# Designing an antibody against a DUF427 protein, variant by variant

An aspartate sits in a surface loop of our target, a DUF427 domain-containing protein from Polyporales. In the starting model, arginines from both chains of an antibody Fv reach toward it.

Target sequence: MTVGINQHSAPDAVAFFWHNIMVKVSLSGTVLADSDDTITVEGNHYFPPDAVNAAALTPSTTHTTCPYKGVASYYNATLNGKTVVNDVAWYYPEPKEAANAIGGYVAFYKSKVDIDE

Starting Fv: VH: DVQLQESGPSLVKPSQTLSLTCSVTGDSVTSGQWSWIRKFPGNRLEYMGFVYSDGSPVYNPSLKSRISITRDTSKNQYYLDLNSVTTEDTATYYCANRRTDYWGQGTLVTVSA VL: DIVLTQSPATLSVTPGNSVSLSCRASQSILIFLHWYQQKSHESPRLLIKYASTLMSGIPSRFSGSGSGTDFTLSINSVETEDFGMYFCQQAQEPPRTFGGGTKLEIK

Here is the predicted structure of the unmutated complex.
């Protein structure tokens, strides 16, 4: 994992890594996210929300709770007006303090998408 | 270092299509994301849209279906087409990468009969 | 669309003094706000990304703060080269929108 110097002295075990390489997420030939301004946390690429293809993602009713990061909200992938993958991505709209740096950023399940770096 | 430069006409008649070119040097148009932004008289800025690295566009809904952003990877250029222009489209047009840390110099386009 | 309201519209300052420029969003945009400077006859210049991250090459007298709906750009000890227009931009959700700008001018 290529690591830029962490700008925060996080006291917890969670490390944040900023990247300046292009990371692209796609599904069935459709780009879901594409950015050179991502944060890596626990092996997952977190995309700024405006790097995400909003036309291909729709809100899911799924929510999960992380004791460190807060409540995650999810997106489904919707292609050609049809939901094709449930709960493809997650984000923390109201993060807990330990996760403030990724609040609103969107991450994707590696098993459900194609990720290129 | 990445450099962007706009080119195209400075005067366009109402109802015509405004067509601009952004020439990119120092990076490949296929390895970045590229935007068009315009500034109206009176200092109002509008983000018009961008293309992903694969050429897929995302447009400001306020421009509806009037806007098209495309690219030519062999020339390392990307383009703005804005259909059916009116005098309200008079603005300085900028190309910029998606991160907006690189901007072209801007080109003023006047829409007038 | 998310509306950004910048205040004041014009700010007159004597070089050497410090100023703060305000940007307020019509709904929470978390940290997804950028600040730009635009001098006469120049393209916009990105100063601050994500509310508080200073861009490389921008003098340290510039700083950004805030989250949610209220954001501030601060310039400590204004220099003559700092006069010009300042814009905020939200990058939370498309379409990206800009504030109306603050003109920083010599008093």
């Amino acid at each position: 994992m290529t690591v830029g110097i962490n700008q925060h002295s996080a006291p917890d075990a969670v490390a944040f890594f900023w990247h300046n390489i292009m990371v692209k997420v796609s599904l069935s030939g459709t780009v879901l996210a594409d950015s050179d301004d991502t944060i890596t946390v626990e092996g997952n690429h977190y995309f700024p929300p405006d790097a995400v293809n909003a036309a291909a993602l729709t809100p899911s009713t799924t929510h999960t709770t992380c004791p460190y990061k807060g409540v995650a909200s999810y997106y489904n992938a919707t292609l050609n007006g049809k939901t094709v993958v449930n709960d493809v991505a997650w984000y923390y709209p109201e993060p807990k303090e330990a996760a403030n740096a990724i609040g609103g950023y969107v991450a994707f399940y590696k098993s459900k998408v194609d990720i290129d770096e | 270092d990445v450099q962007l430069q706009e080119s195209g006409p400075s005067l366009v008649k109402p109802s015509q299509t405004l067509s601009l070119t952004c020439s990119v040097t120092g990076d490949s148009v296929t390895s970045g994301q590229w935007s068009w932004i315009r500034k109206f008289p009176g200092n109002r800025l509008e983000y018009m849209g961008f293309v992903y690295s694969d050429g897929s566009p995302v447009y400001n809904p306020s421009l509806k279906s009037r806007i098209s952003i495309t690219r030519d990877t062999s020339k390392n250029q990307y383009y703005l087409d804005l259909n059916s222009v009116t005098t309200e489209d008079t603005a300085t047009y900028y190309c910029a990468n998606r991160r907006t840390d690189y901007w072209g110099q801007g080109t003023l386009v006047t829409v007038s009969a | 669309d998310i509306v950004l309201t910048q205040s004041p519209a014009t700010l007159s300052v004597t070089p050497g003094n410090s100023v703060s420029l305000s940007c307020r969003a019509s709904q929470s945009i978390l940290i997804f706000l950028h600040w730009y400077q635009q001098k006469s006859h120049e393209s916009p210049r990105l100063l601050i990304k994500y509310a508080s991250t200073l861009m490389s090459g921008i003098p340290s007298r510039f700083s950004g703060s805030g989250s949610g709906t209220d954001f501030t750009l601060s310039i400590n000890s204004v220099e003559t080269e700092d006069f010009g227009m300042y814009f905020c931009q939200q990058a939370q959700e498309p379409p990206r929108t800009f504030g109306g700008g603050t003109k920083l001018e010599i008093k």

Every structure and binding outcome here is a computed prediction, with no measured affinity behind it. Binder residues are labelled VH or VL, all others belong to the target, and numbering is sequential along each chain.

That aspartate is D50, and its salt-bridge partners are VH R98 and VL R96. Elsewhere, VH meets D34 and D36, while VL meets D37 and a loop patch around G104.

## 1. VL F32G

Problem: VL F32, in CDR-L1, rests against target P49, G103, G104 and Y105. Is the glycine variant expected to keep, gain or lose binding?

Solution: It is expected to lose a great deal, and no reliable bound model emerges. Glycine has no side chain, so it probably leaves this patch uncovered. The starting design remains the current lead.

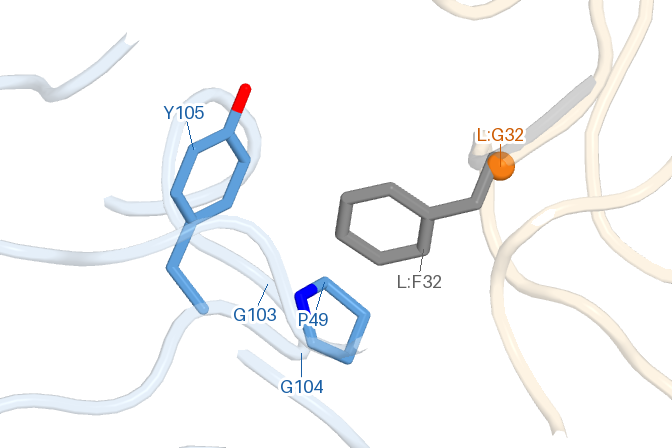
VL F32G, overlaid on the earlier pose, with the old side chain gray, the new residue orange and target P49, G103, G104 and Y105 blue. In every panel, a dashed line is a polar contact in that particular model; only those that persist from model to model count as bonds in the text.

## 2. VH Y52N

Problem: VH Y52, in CDR-H2, lies against target D34. How is predicted binding affected by asparagine here?

Solution: Positively, and this variant becomes the current lead. The asparagine only grazes D34, and VH Q33 and VH S53 lose hydrogen bonds to that residue, but VH D54 gains a salt bridge with K24. The benefit may therefore come indirectly, from how the loop settles.

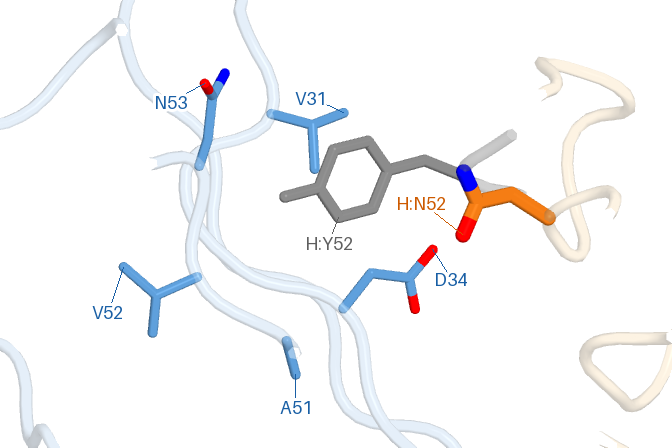
VH Y52N beside target V31, D34, A51, V52 and N53.

## 3. VL Q92K

Problem: VL Q92, in CDR-L3, brushes target P49 and D50. If the binder carried lysine here, would its modelled binding get stronger?

Solution: No, it is predicted to weaken sharply. The lysine skims P49, G103 and G104 without pairing with D50. VH R98 loses its hydrogen bond to the D50 backbone, and VH D54 leaves K24 to sit near the like-charged D34. These distant changes may explain the loss.

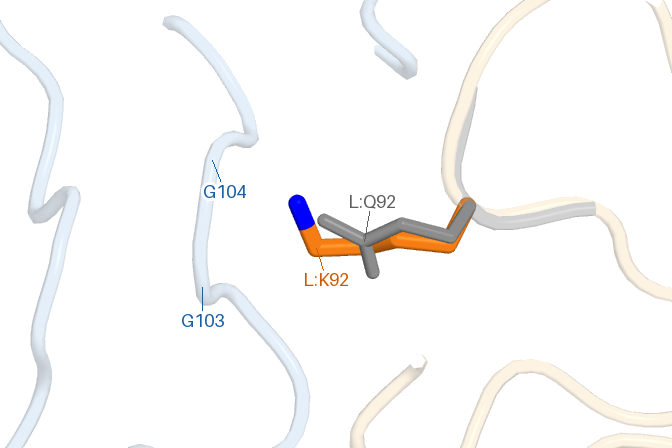
VL Q92K near target G103 and G104, with the old binder overlaid on the new pose.

## 4. VH N52W

Problem: VH N52 makes only glancing contact with target D34. Should we expect a bulky tryptophan to keep, gain or lose binding?

Solution: Binding is expected to hold about level, so the current lead stays. The pose shifts, and the ring lies across V31, D34, A51, V52 and N53. That added packing may be offset by losses, including the salt bridge from VH D54 to K24.

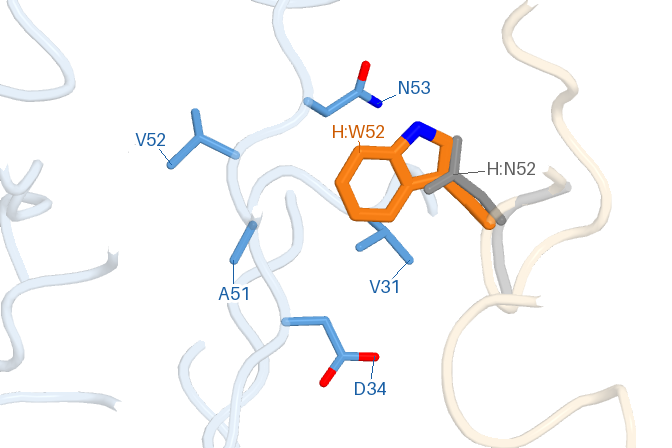
VH N52W among target V31, D34, A51, V52 and N53, with the old binder overlaid on the new pose.

## 5. VH G32N + VL L30Y + VL Q92K

Problem: VH G32 in CDR-H1 grazes target M22 and D36, VL L30 in CDR-L1 skims P93, G103 and G104, and VL Q92 brushes P49 and D50. How do these mutations affect predicted binding?

Solution: Very negatively. VL Y30 presses against P93, G103 and G104 and hydrogen-bonds to the P93 backbone. However, VH N32 finds no lasting contact, VL K92 only grazes P49, and VH Q33 and VH D54 lose interactions. A good-looking local contact can belong to a worse design.

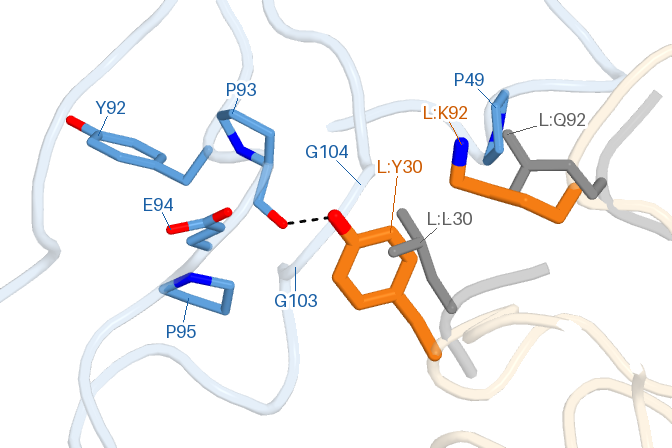
VL L30Y + VL Q92K near target P49, P93, G103 and G104.

## 6. VH Q33M + VH S53P + VL I31Q

Problem: VH Q33 in CDR-H1 contacts target M22 and hydrogen-bonds to the D34 backbone. VH S53 grazes M22, and VL I31 skims N100, A101, G103 and Y105. Is this variant expected to keep, gain or lose binding?

Solution: A large loss is expected. In a shifted pose, VH M33 meets V52, VH P53 meets V31, and VL Q31 hydrogen-bonds to the A101 backbone. Methionine cannot replace glutamine's hydrogen bonding, and proline restricts the loop. Either could contribute, but neither is tested alone.

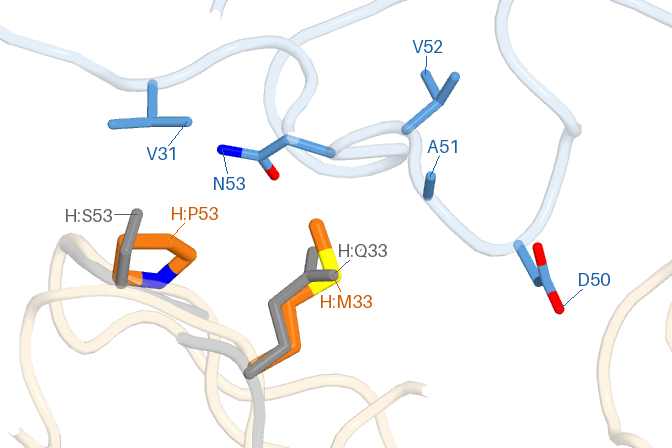
VH Q33M + VH S53P near target V31 and V52, with the old binder overlaid on the new pose.

## 7. VL R96L

Problem: VL R96, in CDR-L3, forms a salt bridge with target D50. Would leucine make modelled binding stronger?

Solution: No, predicted binding falls steeply, and the complex has no dependable pose. Leucine cannot pair with a carboxylate, which suggests that the current lead relies on this charge interaction.

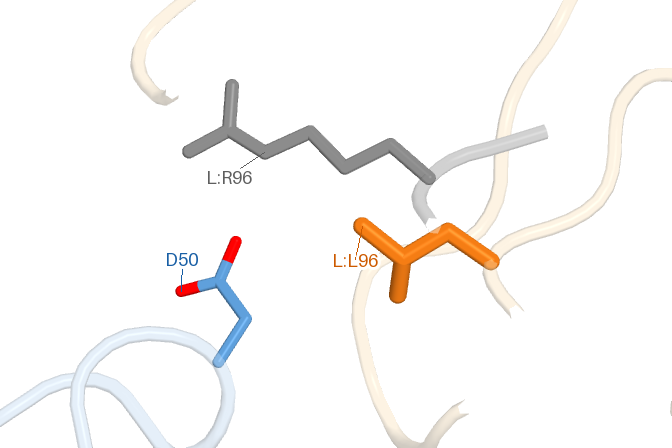
VL R96L beside target D50.

## 8. VL F32L

Problem: VL F32 covers the target patch around G104 and Y105. How is predicted binding affected by leucine, which is also hydrophobic?

Solution: Very negatively, with no convincing bound arrangement. Since both glycine and leucine fail, the patch probably needs a broad, flat ring, which can lie close against the backbone that the target's glycines expose.

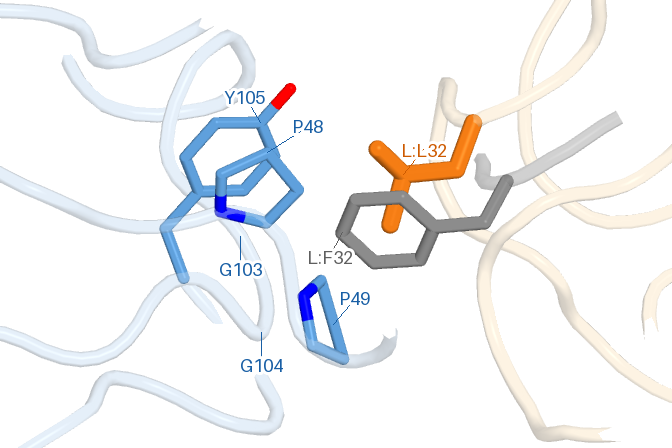
VL F32L beside target P48, P49, G103, G104 and Y105.

## 9. VH N52W + VL L30Y + VL Q92K

Problem: These positions make only light contact: VH N52 with target D34, VL L30 with P93, G103 and G104, and VL Q92 with P49 and D50. Is the combination expected to keep, gain or lose binding?

Solution: It is expected to gain, and it becomes the current lead. The pose shifts as VH W52 covers V31, D34, A51, V52 and N53. VL Y30 settles onto P93, G103 and G104, hydrogen-bonding to the P93 backbone, while VL K92 stays peripheral. No earlier variant carrying any of these mutations improves on its parent, so the gain may depend on their acting together.

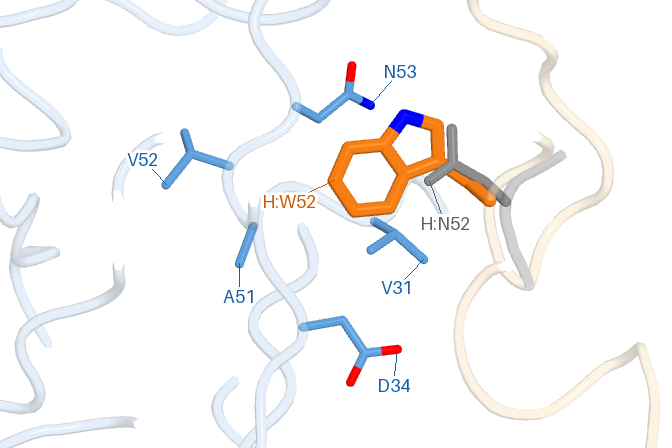
VH N52W against target V31, D34, A51, V52 and N53, with the old binder overlaid on the new pose.

## 10. VH G32R + VH W52F + VL A91Q

Problem: VH G32 grazes target D34, VH W52 covers the patch around V31 and V52, and VL A91 in CDR-L3 brushes P49 and D50. Would these mutations strengthen modelled binding?

Solution: No, it is predicted to weaken greatly, and there is no trustworthy pose to inspect. Long side chains replacing small ones may crowd the interface, and phenylalanine offers less surface than tryptophan, but the effects cannot be separated.

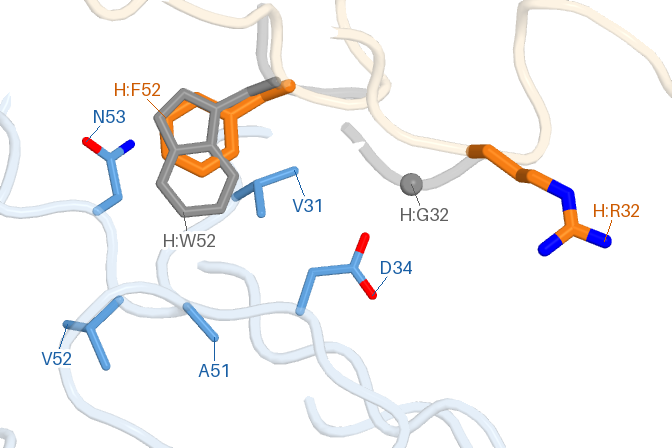
VH W52F + VH G32R, overlaid on the earlier pose, near target V31, D34 and V52.

## 11. VH W52I + VL Y50D + VL A91Q

Problem: VL Y50, in CDR-L2, hydrogen-bonds to target D37 and leans on D37 and P48. VH W52 spans the V31 patch, and VL A91 brushes P49 and D50. How does predicted binding respond to replacing all three?

Solution: Very negatively. The pose moves, VH I52 packs only against D34, and VL Q91 remains marginal. VL D50 hydrogen-bonds to Y105 instead of D37. Reduced packing and an acid facing an acidic surface are both plausible causes.

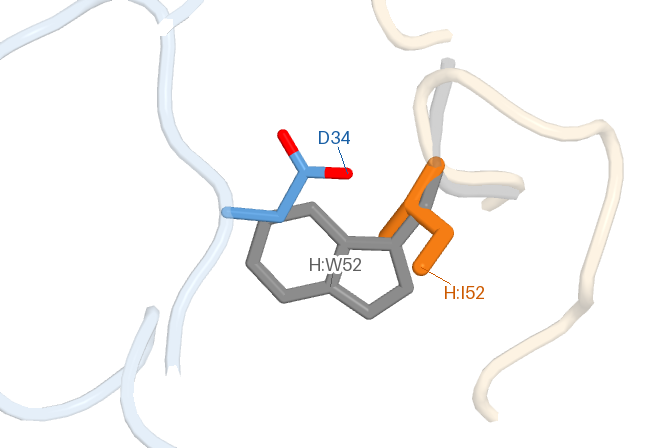
VH W52I beside target D34, with the old binder overlaid on the new pose.

## 12. VL F32M + VL Y50L + VL K92I

Problem: VL F32 lies on target P48, P49, G104 and Y105, VL Y50 engages D37 and P48, and VL K92 grazes P49 and D50. Is this variant expected to keep, gain or lose binding?

Solution: It is expected to lose heavily, and no credible complex emerges. Removing both aromatic rings is a likely cause, consistent with the earlier VL F32 variants, though no mutation is isolated here.

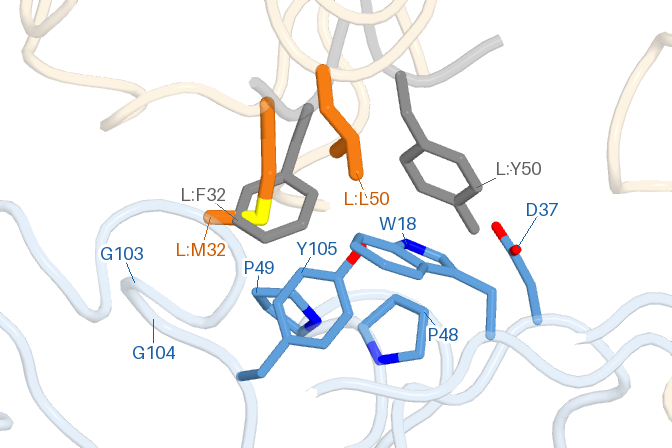
VL F32M + VL Y50L near target D37, P48, P49, G104 and Y105.

## 13. VL A91G

Problem: VL A91 sits lightly against target P49 and D50. If it lost its methyl group, would modelled binding get stronger?

Solution: Yes, it is predicted to strengthen, giving a new current lead. The VL G91 backbone hydrogen-bonds directly to the D50 backbone. Glycine's small size and flexibility probably permit this close approach.

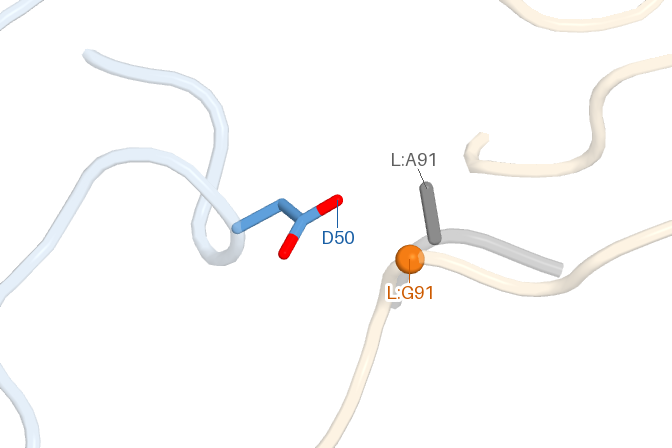
VL A91G beside target D50.

## 14. VL P94Q

Problem: VL P94, in CDR-L3, has no persistent contact with the target. How is predicted binding affected by glutamine?

Solution: It isn't, really, and the current lead stays. The glutamine just reaches D50, and VL R96 adds a hydrogen bond to the D50 backbone, apparently without much net benefit.

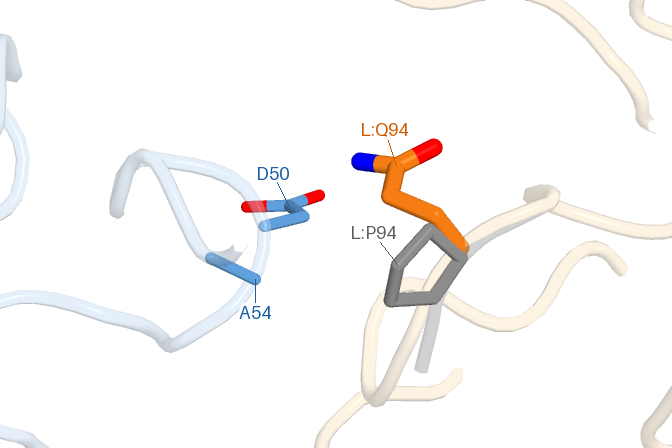
VL P94Q near target D50 and A54.

## 15. VH D101H + VL P94Q + VL R96L

Problem: Neither VH D101, in CDR-H3, nor VL P94 holds a target contact, while VL R96 lies against D50 in a salt bridge. Should we expect this variant to keep, gain or lose binding?

Solution: A gain is expected, and all three mutations enter the current lead. VH H101 makes no stable contact, VL Q94 and VL L96 only graze D50, and VH R99 gains packing against M22. These contacts do not readily explain the gain. VL R96L alone is very damaging in variant 7, so perhaps the backbone bond from VL G91 now makes the salt bridge dispensable. Removing an acid at VH 101 might also suit this acidic site.

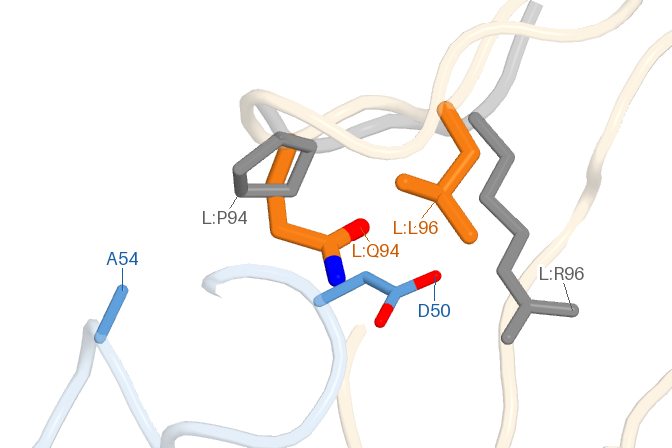
VL R96L + VL P94Q near target D50 and A54.

## 16. VH G32F + VL Y50R + VL G91D

Problem: VH G32 grazes target D34, VL Y50 engages D37 and P48, and VL G91 bonds to the D50 backbone. Would these mutations make modelled binding stronger?

Solution: No, it is predicted to be far weaker. VH F32 gains packing with M22, D34 and S35, and VL R50 forms a salt bridge with D37 and a hydrogen bond to Y105. But VL D91 loses the backbone bond and puts negative charge beside target D50, which may outweigh those gains.

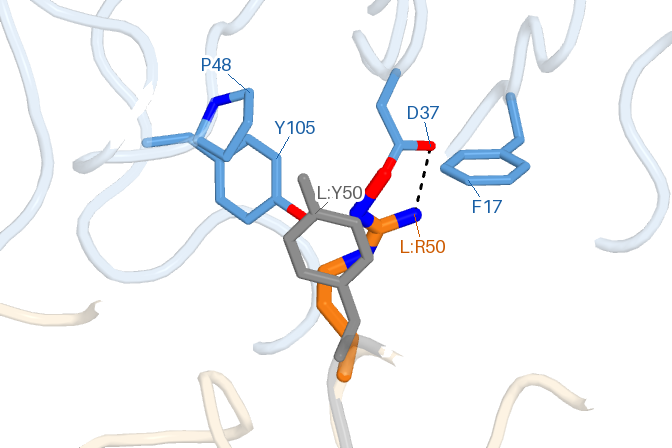
VL Y50R among target F17, D37, P48 and Y105.

## 17. VH W52R

Problem: VH W52 rests on target V31, A51, V52 and N53. How is predicted binding affected by arginine?

Solution: Negatively, so tryptophan stays. The arginine hydrogen-bonds to the V52 backbone and contacts N53, but gives up packing with V31, A51 and V52. In this design, a broad ring seems to suit the largely nonpolar patch better than a charged chain.

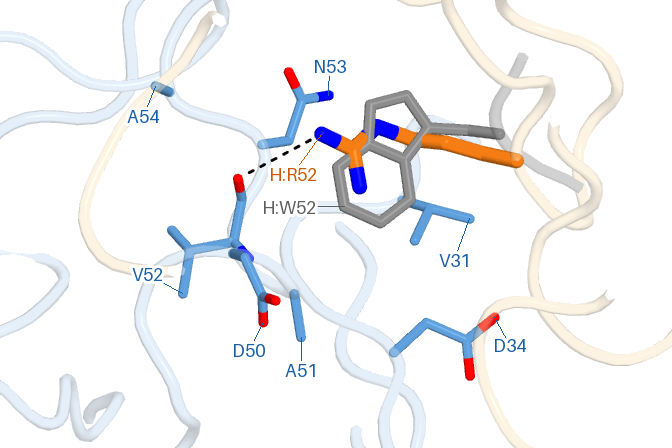
VH W52R near target V31, A51, V52 and N53.

## What this target wants

The best design is variant 15, predicted to bind far better than the starting Fv. Relative to the start, it carries VH Y52W + VH D101H + VL L30Y + VL A91G + VL Q92K + VL P94Q + VL R96L.

Final Fv: VH: DVQLQESGPSLVKPSQTLSLTCSVTGDSVTSGQWSWIRKFPGNRLEYMGFVWSDGSPVYNPSLKSRISITRDTSKNQYYLDLNSVTTEDTATYYCANRRTHYWGQGTLVTVSA VL: DIVLTQSPATLSVTPGNSVSLSCRASQSIYIFLHWYQQKSHESPRLLIKYASTLMSGIPSRFSGSGSGTDFTLSINSVETEDFGMYFCQQGKEQPLTFGGGTKLEIK

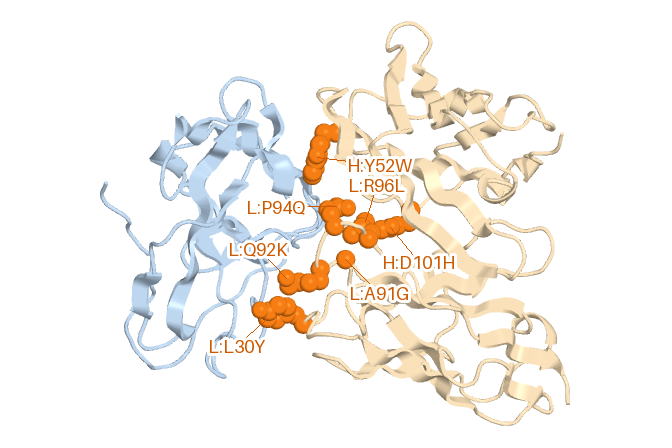
The final complex, with the target pale blue, the binder pale orange and side chains that differ from the start as orange spheres.

The predictions favor aromatic rings over the target's proline, glycine and valine patches. The clearest case is VL F32, against P48, P49, G104 and Y105. VL Y30 extends that coverage to P93, and VH W52 covers V31, A51, V52 and N53, although their gain appears only in a combination that includes VL K92.

At the aspartates, the predictions favor well-placed positive charges and hydrogen bonds. D50 takes a salt bridge from VH R98 and a backbone bond from the small VL G91. D37 pairs with the framework residue VL K49 and with VL Y50, D34 hydrogen-bonds with VH Q33, and VH R99 lies against D36 and M22.

The models argue against removing the ring at VL 32 or putting arginine at VH 52 and, less directly, against acids at VL 50 or VL 91 and larger residues at VH 32. They also favor judging charge changes in context: VL Q92K and VL R96L each sharply weaken predicted binding when tried alone, yet both belong to the best design.